The target is a resolvase/invertase-type recombinase catalytic domain-containing protein from Nocardia: MAEIALGYIRLDQSGSDHAGEERAIRALAERRGYREPEVLVVDRDALMPTLLLVQTIRRVGASVVIAPTREHIWTARRGLTEEVTVIVVAPEQVWERGHRWAPFGSSESGVGS

The starting binder is a nanobody (VHH) of 124 residues: AVQLQASGGGFVQPGGSLRLSCAASGFTFSSYFMGWFRQAPGKEREFVSYINTNGGITHYADSVKGRFTISRDNSKNTVYLQMNSLRAEDTATYYCAKAKKGTTSSSRQFYDYWGQGTQVTVSS

Co-folded model of the target and the binder:
Amino acid sequence: MAEIALGYIRLDQSGSDHAGEERAIRALAERRGYREPEVLVVDRDALMPTLLLVQTIRRVGASVVIAPTREHIWTARRGLTEEVTVIVVAPEQVWERGHRWAPFGSSESGVGS
Amino acid sequence: AVQLQASGGGFVQPGGSLRLSCAASGFTFSSYFMGWFRQAPGKEREFVSYINTNGGITHYADSVKGRFTISRDNSKNTVYLQMNSLRAEDTATYYCAKAKKGTTSSSRQFYDYWGQGTQVTVSS
Repeated sequence: MAEIALGYIRLDQSGSDHAGEERAIRALAERRGYREPEVLVVDRDALMPTLLLVQTIRRVGASVVIAPTREHIWTARRGLTEEVTVIVVAPEQVWERGHRWAPFGSSESGVGS
Repeated sequence: AVQLQASGGGFVQPGGSLRLSCAASGFTFSSYFMGWFRQAPGKEREFVSYINTNGGITHYADSVKGRFTISRDNSKNTVYLQMNSLRAEDTATYYCAKAKKGTTSSSRQFYDYWGQGTQVTVSS
């Protein structure tokens, strides 16, 4: 059966085209054969957004998180890749579950597949 | 206490229009995303639309895109749903909902308070 993806958008990292971001997430999910994803949207007022995202991943049984750009997932990237594969749409990049990030405070390459 | 009072439902022929209103009280309305959901008899409550705190961001279920428009007036603590080109399958009780702080989704689990709903019936 199709894997479950969860869309994730931080509004403080969005430009003026939020509807376009949701469309892009759904289009990527369709191209990769995922079920139509639920999309979680948070703004700067959300309490503990990384924890909420991980709890949502577990509740829906998602194996993939899709976000519009790196900026939406960057603060959560370590917690996310412990649980799921992370995909960003623009430019398209993939960090597989279990990805090893550089230690905190180090320069980071954004290299994914 | 948080209260959400939906109104504006009624009986309408296919192709007709209705405008729903949801008056909110008991919380800082302008600080929360608001949503509309609907439920037909024997079915799960399903997502219709949400709107962010200032109205600049909206989202719709595919089944209603192009026909329904969500809006809000923060000076009146009210969220609206303009429903055009109504179809028999739009028949349902429509509920407005308050999202949890700083979040929204098409999933009802991100909404913590719900109105009593208003009935919309589309039939010839």

The site centers on a target strand, Val39 to Val42, flanked by loops bearing the acidic Glu38, Asp43 and Asp45. Target helices add Leu11, His18, Ala19, Glu22 and Arg26, along with Leu52, Thr56, Arg59 and Val60. The binder lays CDR3 along the strand, while CDR1 meets target Leu11 and Asp43 and CDR2 reaches target His18 and Glu22.

Numbering runs sequentially along each chain, without an antibody scheme, and every mutation is in the binder. All structures and outcomes here are computed predictions, plausible but untested by experiment. Each trial builds on the best design so far, the current lead, which at first is the starting binder.

Trial 1 is Phe33Tyr, in CDR1, and the predicted interaction with the target suffers. Both rings rest against target Leu11 and Asp43, and the tyrosine adds a hydrogen bond to Asp43. Meanwhile, binder Tyr50 loses its hydrogen bond to target Glu22, so the local gain may come at a cost elsewhere.

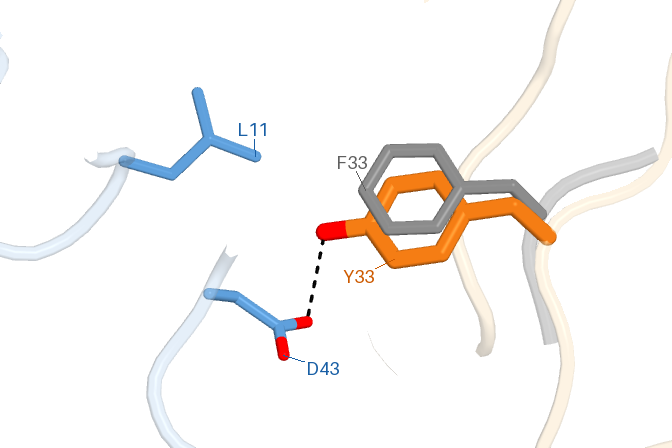
Phe33Tyr with target Leu11 and Asp43, showing the old side chain in gray, the new one in orange and target residues in blue. Throughout, dashed lines are the polar contacts of just the one model drawn; only those that persist from model to model count as bonds in the text.

Trial 2 makes Gln109Arg, in CDR3, and according to the prediction this variant binds better than the current lead. The glutamine lies against target Arg59. The arginine forms a salt bridge with target Glu38, and binder Ser106 gains a hydrogen bond to target Arg26. These additions plausibly outweigh the cost of placing a positive charge near Arg59. The variant becomes the current lead.

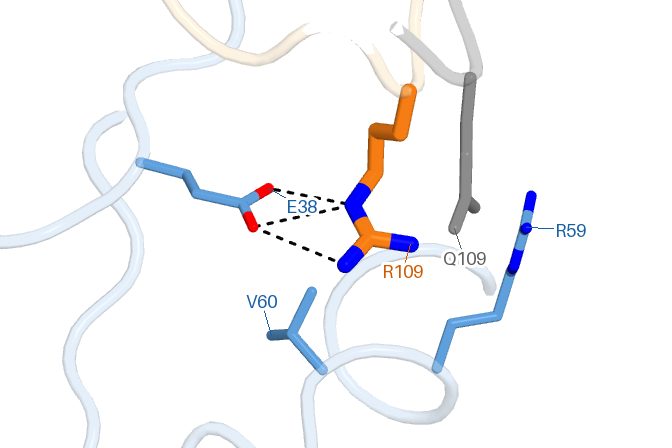
Gln109Arg with target Glu38, Arg59 and Val60.

In trial 3, the Phe33Ser mutant frankly looks like a large step backward in predicted binding. Phenylalanine covers target Leu11 and Asp43, whereas the serine variant cannot be placed reliably on the target. A small polar side chain probably cannot replace the broad surface of the ring.

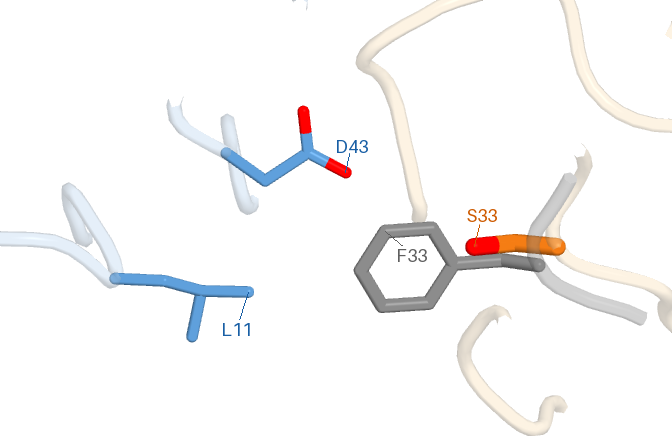
Phe33Ser with target Leu11 and Asp43.

If we introduce Tyr50Thr + Ser107Arg in trial 4, we see much looser predicted binding. In the current lead, Tyr50 hydrogen-bonds to target His18 and Glu22, and Ser107 to target Glu38. The variant has no dependable binding geometry. Threonine may be too short to reach and arginine too bulky to fit, but we cannot separate their effects.

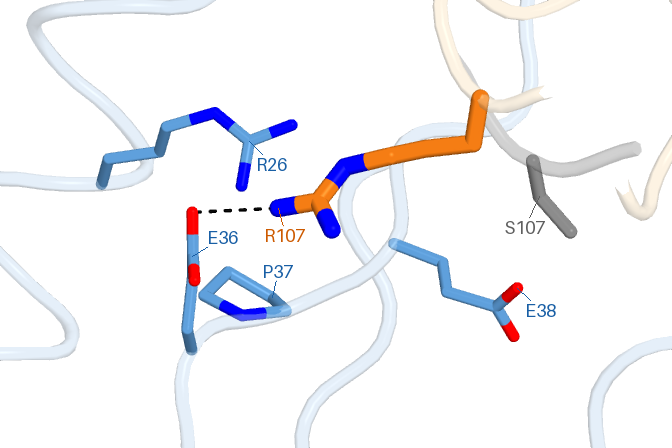
Ser107Arg with target Arg26, Glu36, Pro37 and Glu38.

Trial 5, Gly102Ile + Phe110Leu, is a large loss for predicted binding. Beforehand, Gly102 makes a backbone hydrogen bond with target Asp43, and Phe110 sits on target Leu40 and Thr56. Afterward, the arrangement of the complex is uncertain. A branched residue could strain the CDR3 backbone, and leucine offers less surface than phenylalanine, so either might be responsible.

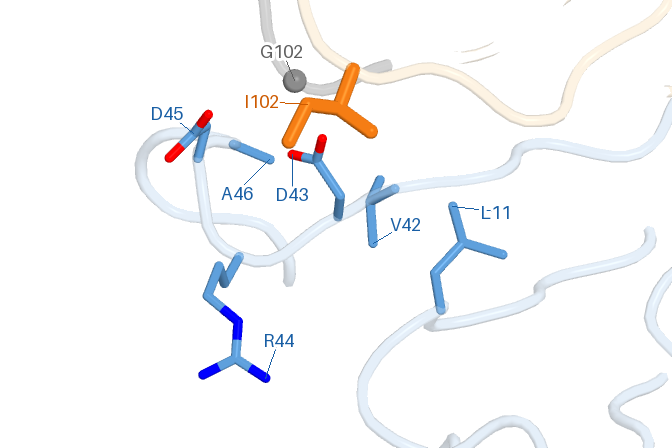
Gly102Ile, overlaid on the earlier design's pose, with target Leu11 and Val42 through Ala46.

Trial 6 tests Phe33Ala, and its computed effect on binding is strongly unfavorable. The ring that meets target Leu11 and Asp43 is gone, and no trustworthy placement emerges. Since nonpolar alanine fares poorly just as polar serine does, lost bulk is the likelier explanation for both.

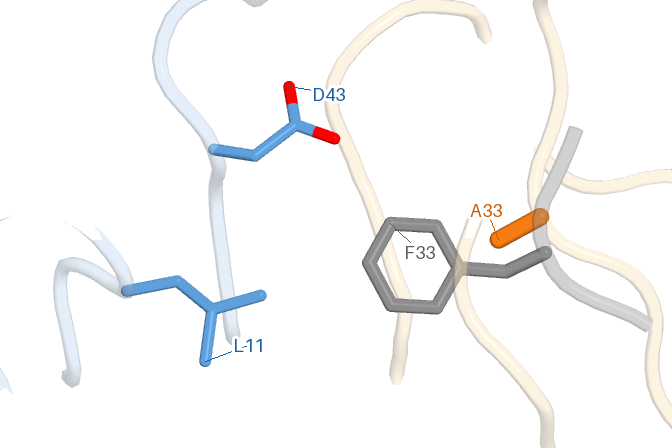
Phe33Ala with target Leu11 and Asp43.

With Thr103Phe in trial 7, the modelled interaction suffers badly. The CDR3 threonine only grazes target Leu40, Val41, Val42 and Leu52, while phenylalanine presses against Leu40, Val42 and Leu52. That seems a good hydrophobic match, yet binder Tyr50 loses its hydrogen bond to target Glu22. The large ring may shift how the whole binder sits.

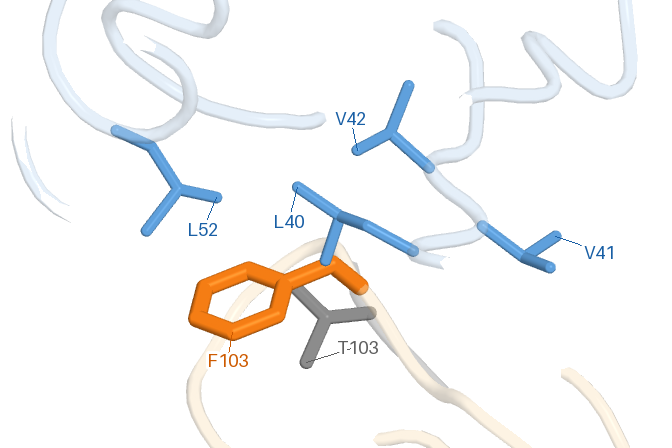
Thr103Phe with target Leu40, Val41, Val42 and Leu52.

Trial 8 makes His59Tyr, in CDR2, and the variant is predicted to bind better than the current lead. Histidine contacts target Glu22. Tyrosine keeps that contact, extends to target Ala19 and hydrogen-bonds to target Arg26. Its longer reach and terminal hydroxyl appear to suit this helix face. The current lead now carries Tyr59 and Arg109.

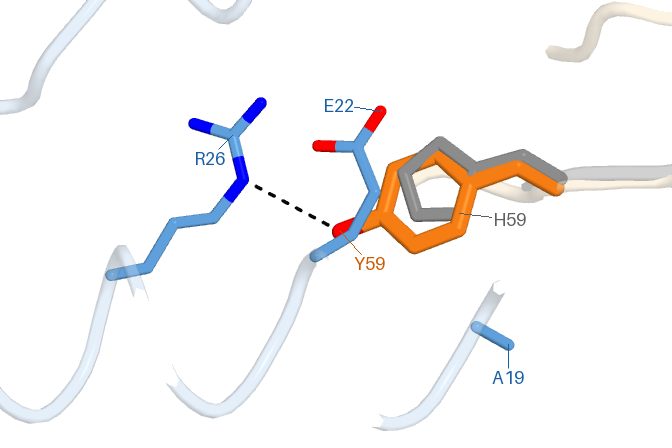
His59Tyr with target Ala19, Glu22 and Arg26.

In trial 9, the Ser105Phe + Arg109Asn mutant looks like a major setback for predicted binding. Position 105 trades a hydrogen bond to the backbone of target Val39 for packing against target Leu6, Glu38, Val39, Leu40 and Thr56. Asn109 gives up the Glu38 salt bridge and hardly reaches target Arg59. Other contacts rearrange, with binder Phe33, Tyr50 and Tyr59 each losing an interaction. The added packing apparently fails to repay these losses, though neither mutation can be blamed alone.

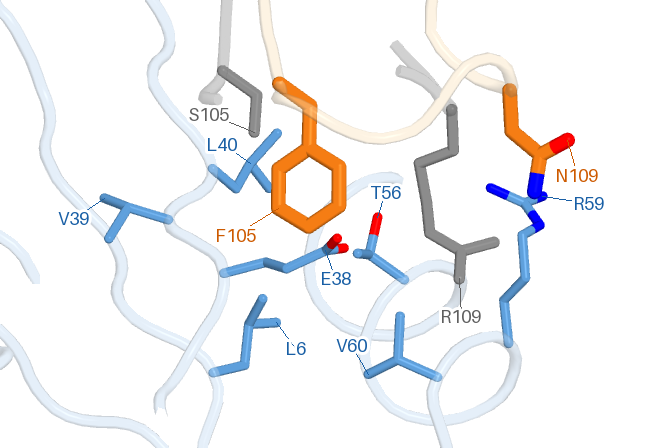
Ser105Phe + Arg109Asn with target Leu6, Glu38, Val39, Leu40, Thr56 and Arg59.

If we introduce Phe33Tyr again in trial 10, now alongside Tyr59 and Arg109, predicted binding holds steady. As before, tyrosine keeps the packing on target Leu11 and Asp43 and hydrogen-bonds to Asp43. This time binder Tyr50 loses nothing, and binder Phe110 gains contact with target Leu52. The cost of a mutation thus seems to depend on its background. The current lead keeps Phe33.

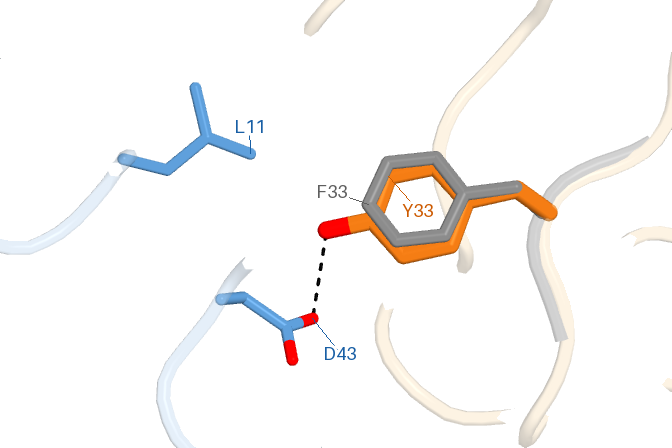
Phe33Tyr with target Leu11 and Asp43.

Trial 11, Tyr59His + Lys100Pro, is binding-neutral in the prediction. His59 retains target Ala19 but lets go of Glu22 and Arg26, and position 100 has no lasting target contact as either residue. Binder Tyr50 and Ile57 lose contacts while Ser106 and Phe110 gain some. Given trial 8, reverting to histidine should hurt, so the proline may be compensating. Neither mutation is carried forward here.

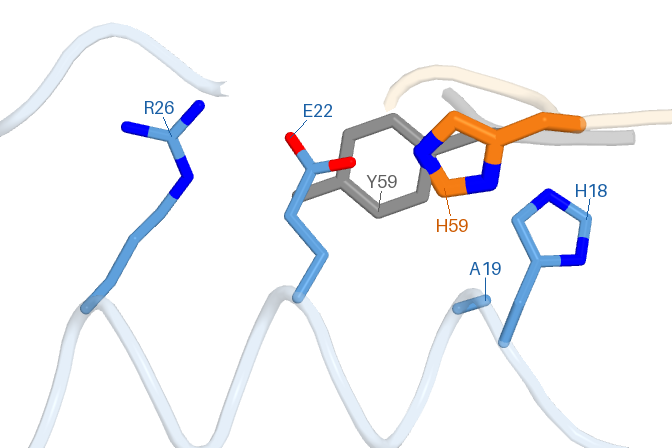
Tyr59His with target His18, Ala19, Glu22 and Arg26.

Trial 12 tests Lys101His + Gly102Tyr, and the computed effect on binding is roughly null. Position 101 loses its contact with target Asp45. Tyr102 preserves the backbone bond to target Asp43 and spreads over Asp43, Asp45 and Ala46. Binder Asn52 also engages Asp43, but Tyr59 loses its bond to target Arg26. Gains and losses may cancel, and the current lead stands.

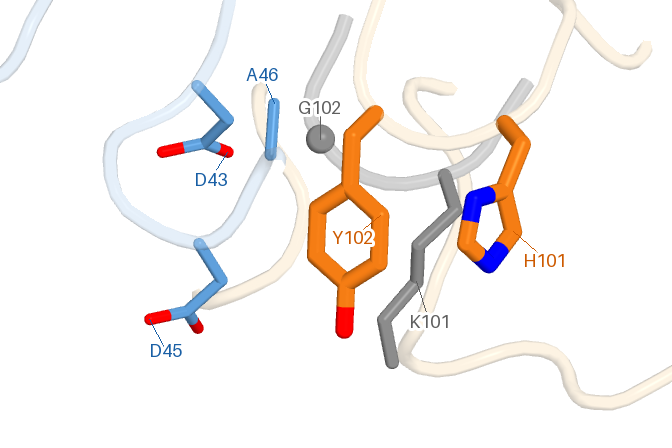
Lys101His + Gly102Tyr with target Asp43, Asp45 and Ala46.

With Ile57Phe in trial 13, the predicted interaction suffers greatly. Either side chain at this CDR2 position lies against target Leu11 and His18, so the contacts do not explain the result. Perhaps a flat, rigid ring fits this spot less well than a branched aliphatic group.

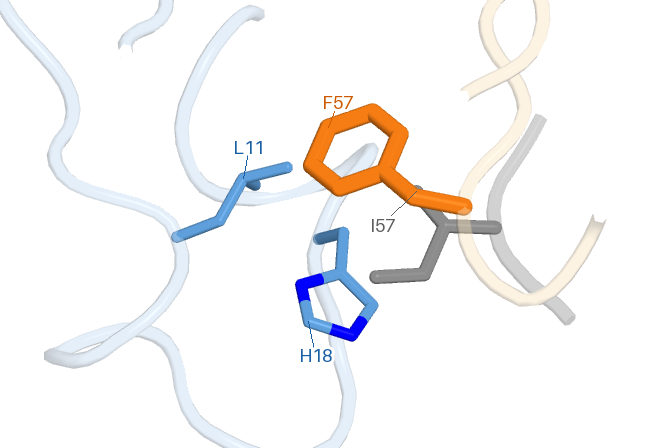
Ile57Phe with target Leu11 and His18.

Trial 14 makes Arg109Tyr, and according to the prediction it binds about as well as the current lead. The salt bridge to target Glu38 disappears, but so does the like charge beside target Arg59, against which the tyrosine now rests. The salt bridge therefore seems replaceable by suitable packing. The current lead keeps Arg109.

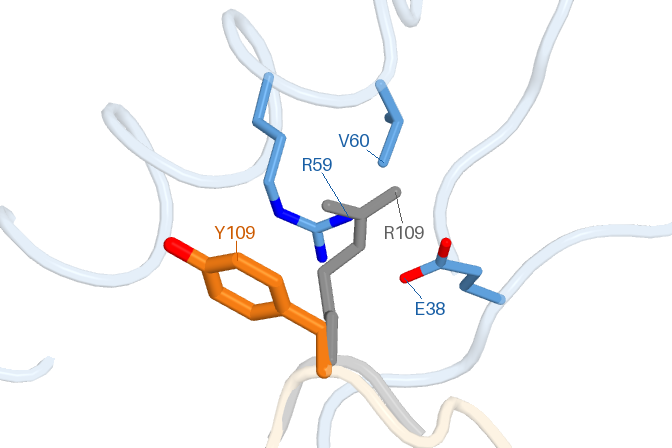
Arg109Tyr with target Glu38, Arg59 and Val60.

In trial 15, the Gly102His + Arg109Ser mutant looks like a long step backward in modelled binding. His102 keeps the backbone bond to target Asp43 and touches target Ala46. Ser109 exchanges the salt bridge with target Glu38 for a hydrogen bond to target Arg59. Together with trial 9, this suggests that position 109 prefers a large side chain, although a second mutation clouds both comparisons.

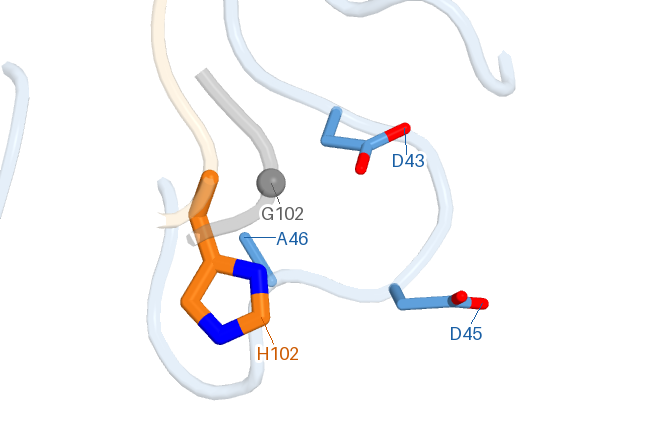
Gly102His with target Asp43, Asp45 and Ala46.

If we introduce Gly102His + Thr104Val in trial 16, we see looser predicted binding. Both positions keep their backbone bonds, to target Asp43 and Val41 respectively, and valine leans on Val41 as threonine does. The histidine even adds a hydrogen bond to Asp43 and packing on target Asp43, Asp45 and Ala46. These contacts leave the decline unexplained.

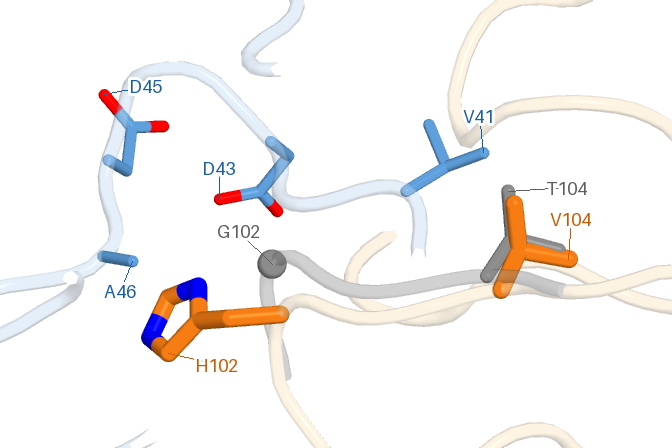
Gly102His + Thr104Val with target Val41, Asp43, Asp45 and Ala46.

Trial 17, Lys100Pro + Thr103Ile, is a gain for predicted binding. Ile103 settles against target Leu52, which threonine only brushes, while position 100 still makes no consistent contact. Isoleucine may supply hydrophobic surface without the bulk of phenylalanine, and proline may stiffen CDR3, but the credit cannot be divided. Both mutations join the current lead.

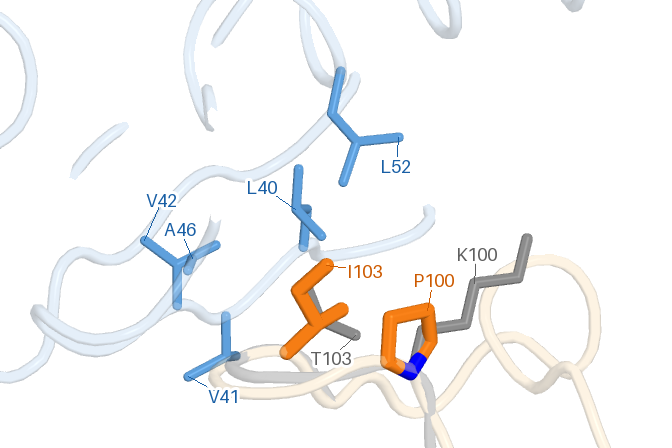
Lys100Pro + Thr103Ile with target Leu40, Val41, Val42, Ala46 and Leu52.

Trial 18 tests Phe110Pro, and its computed effect on binding is unfavorable. Phenylalanine rests on target Leu40 and Thr56, whereas proline holds no stable contact. Uncovering this largely nonpolar patch is the probable cost, and the current lead keeps Phe110.

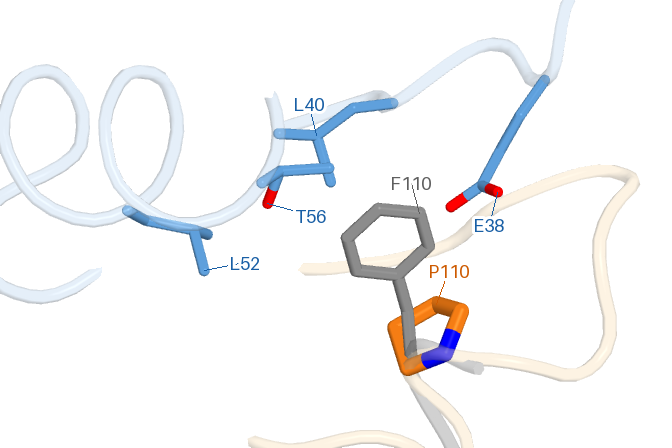
Phe110Pro with target Glu38, Leu40, Leu52 and Thr56.

The best design overall is that of trial 17, which carries His59Tyr + Lys100Pro + Thr103Ile + Gln109Arg. It ranks far above the start in predicted binding, and its interface is modelled with confidence.

Its sequence is: AVQLQASGGGFVQPGGSLRLSCAASGFTFSSYFMGWFRQAPGKEREFVSYINTNGGITYYADSVKGRFTISRDNSKNTVYLQMNSLRAEDTATYYCAKAPKGITSSSRRFYDYWGQGTQVTVSS

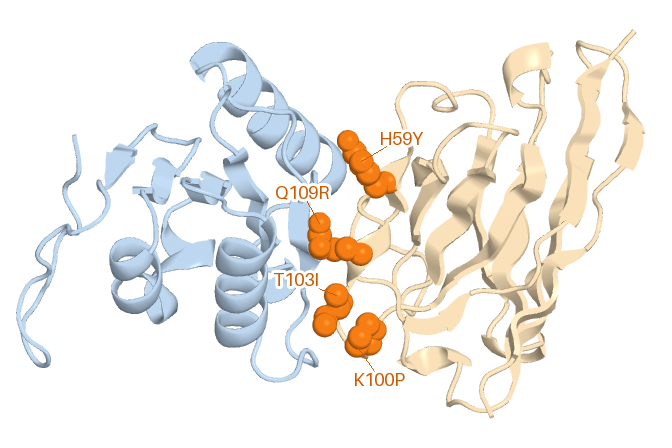
The whole final complex, with the target in pale blue, the binder in pale orange and side chains that differ from the start as orange spheres.

What, then, does this target want from a binder? The predictions favor a CDR3 that hydrogen-bonds to the target backbone, with binder Gly102, Thr104 and Ser105 meeting target Asp43, Val41 and Val39. Around it, they favor a medium hydrophobic residue at 103 against target Leu52, tested together with Pro100, and phenylalanine at 110 over target Leu40 and Thr56. Binder position 109 does best with arginine paired to target Glu38 or tyrosine resting on target Arg59. Outside CDR3, they favor an aromatic ring at 33 and isoleucine at 57 around target Leu11, with tyrosines at 50 and 59 bonding to the target helix that bears His18, Glu22 and Arg26.

The predictions argue against small residues at binder position 33, phenylalanine at 57 or 103, and proline at 110. Short polar residues at 109, histidine or isoleucine at 102 and phenylalanine at 105 also warrant caution, though that evidence comes only from paired mutations. Extra contacts alone do not ensure better predicted binding, especially when existing hydrogen bonds are lost in exchange.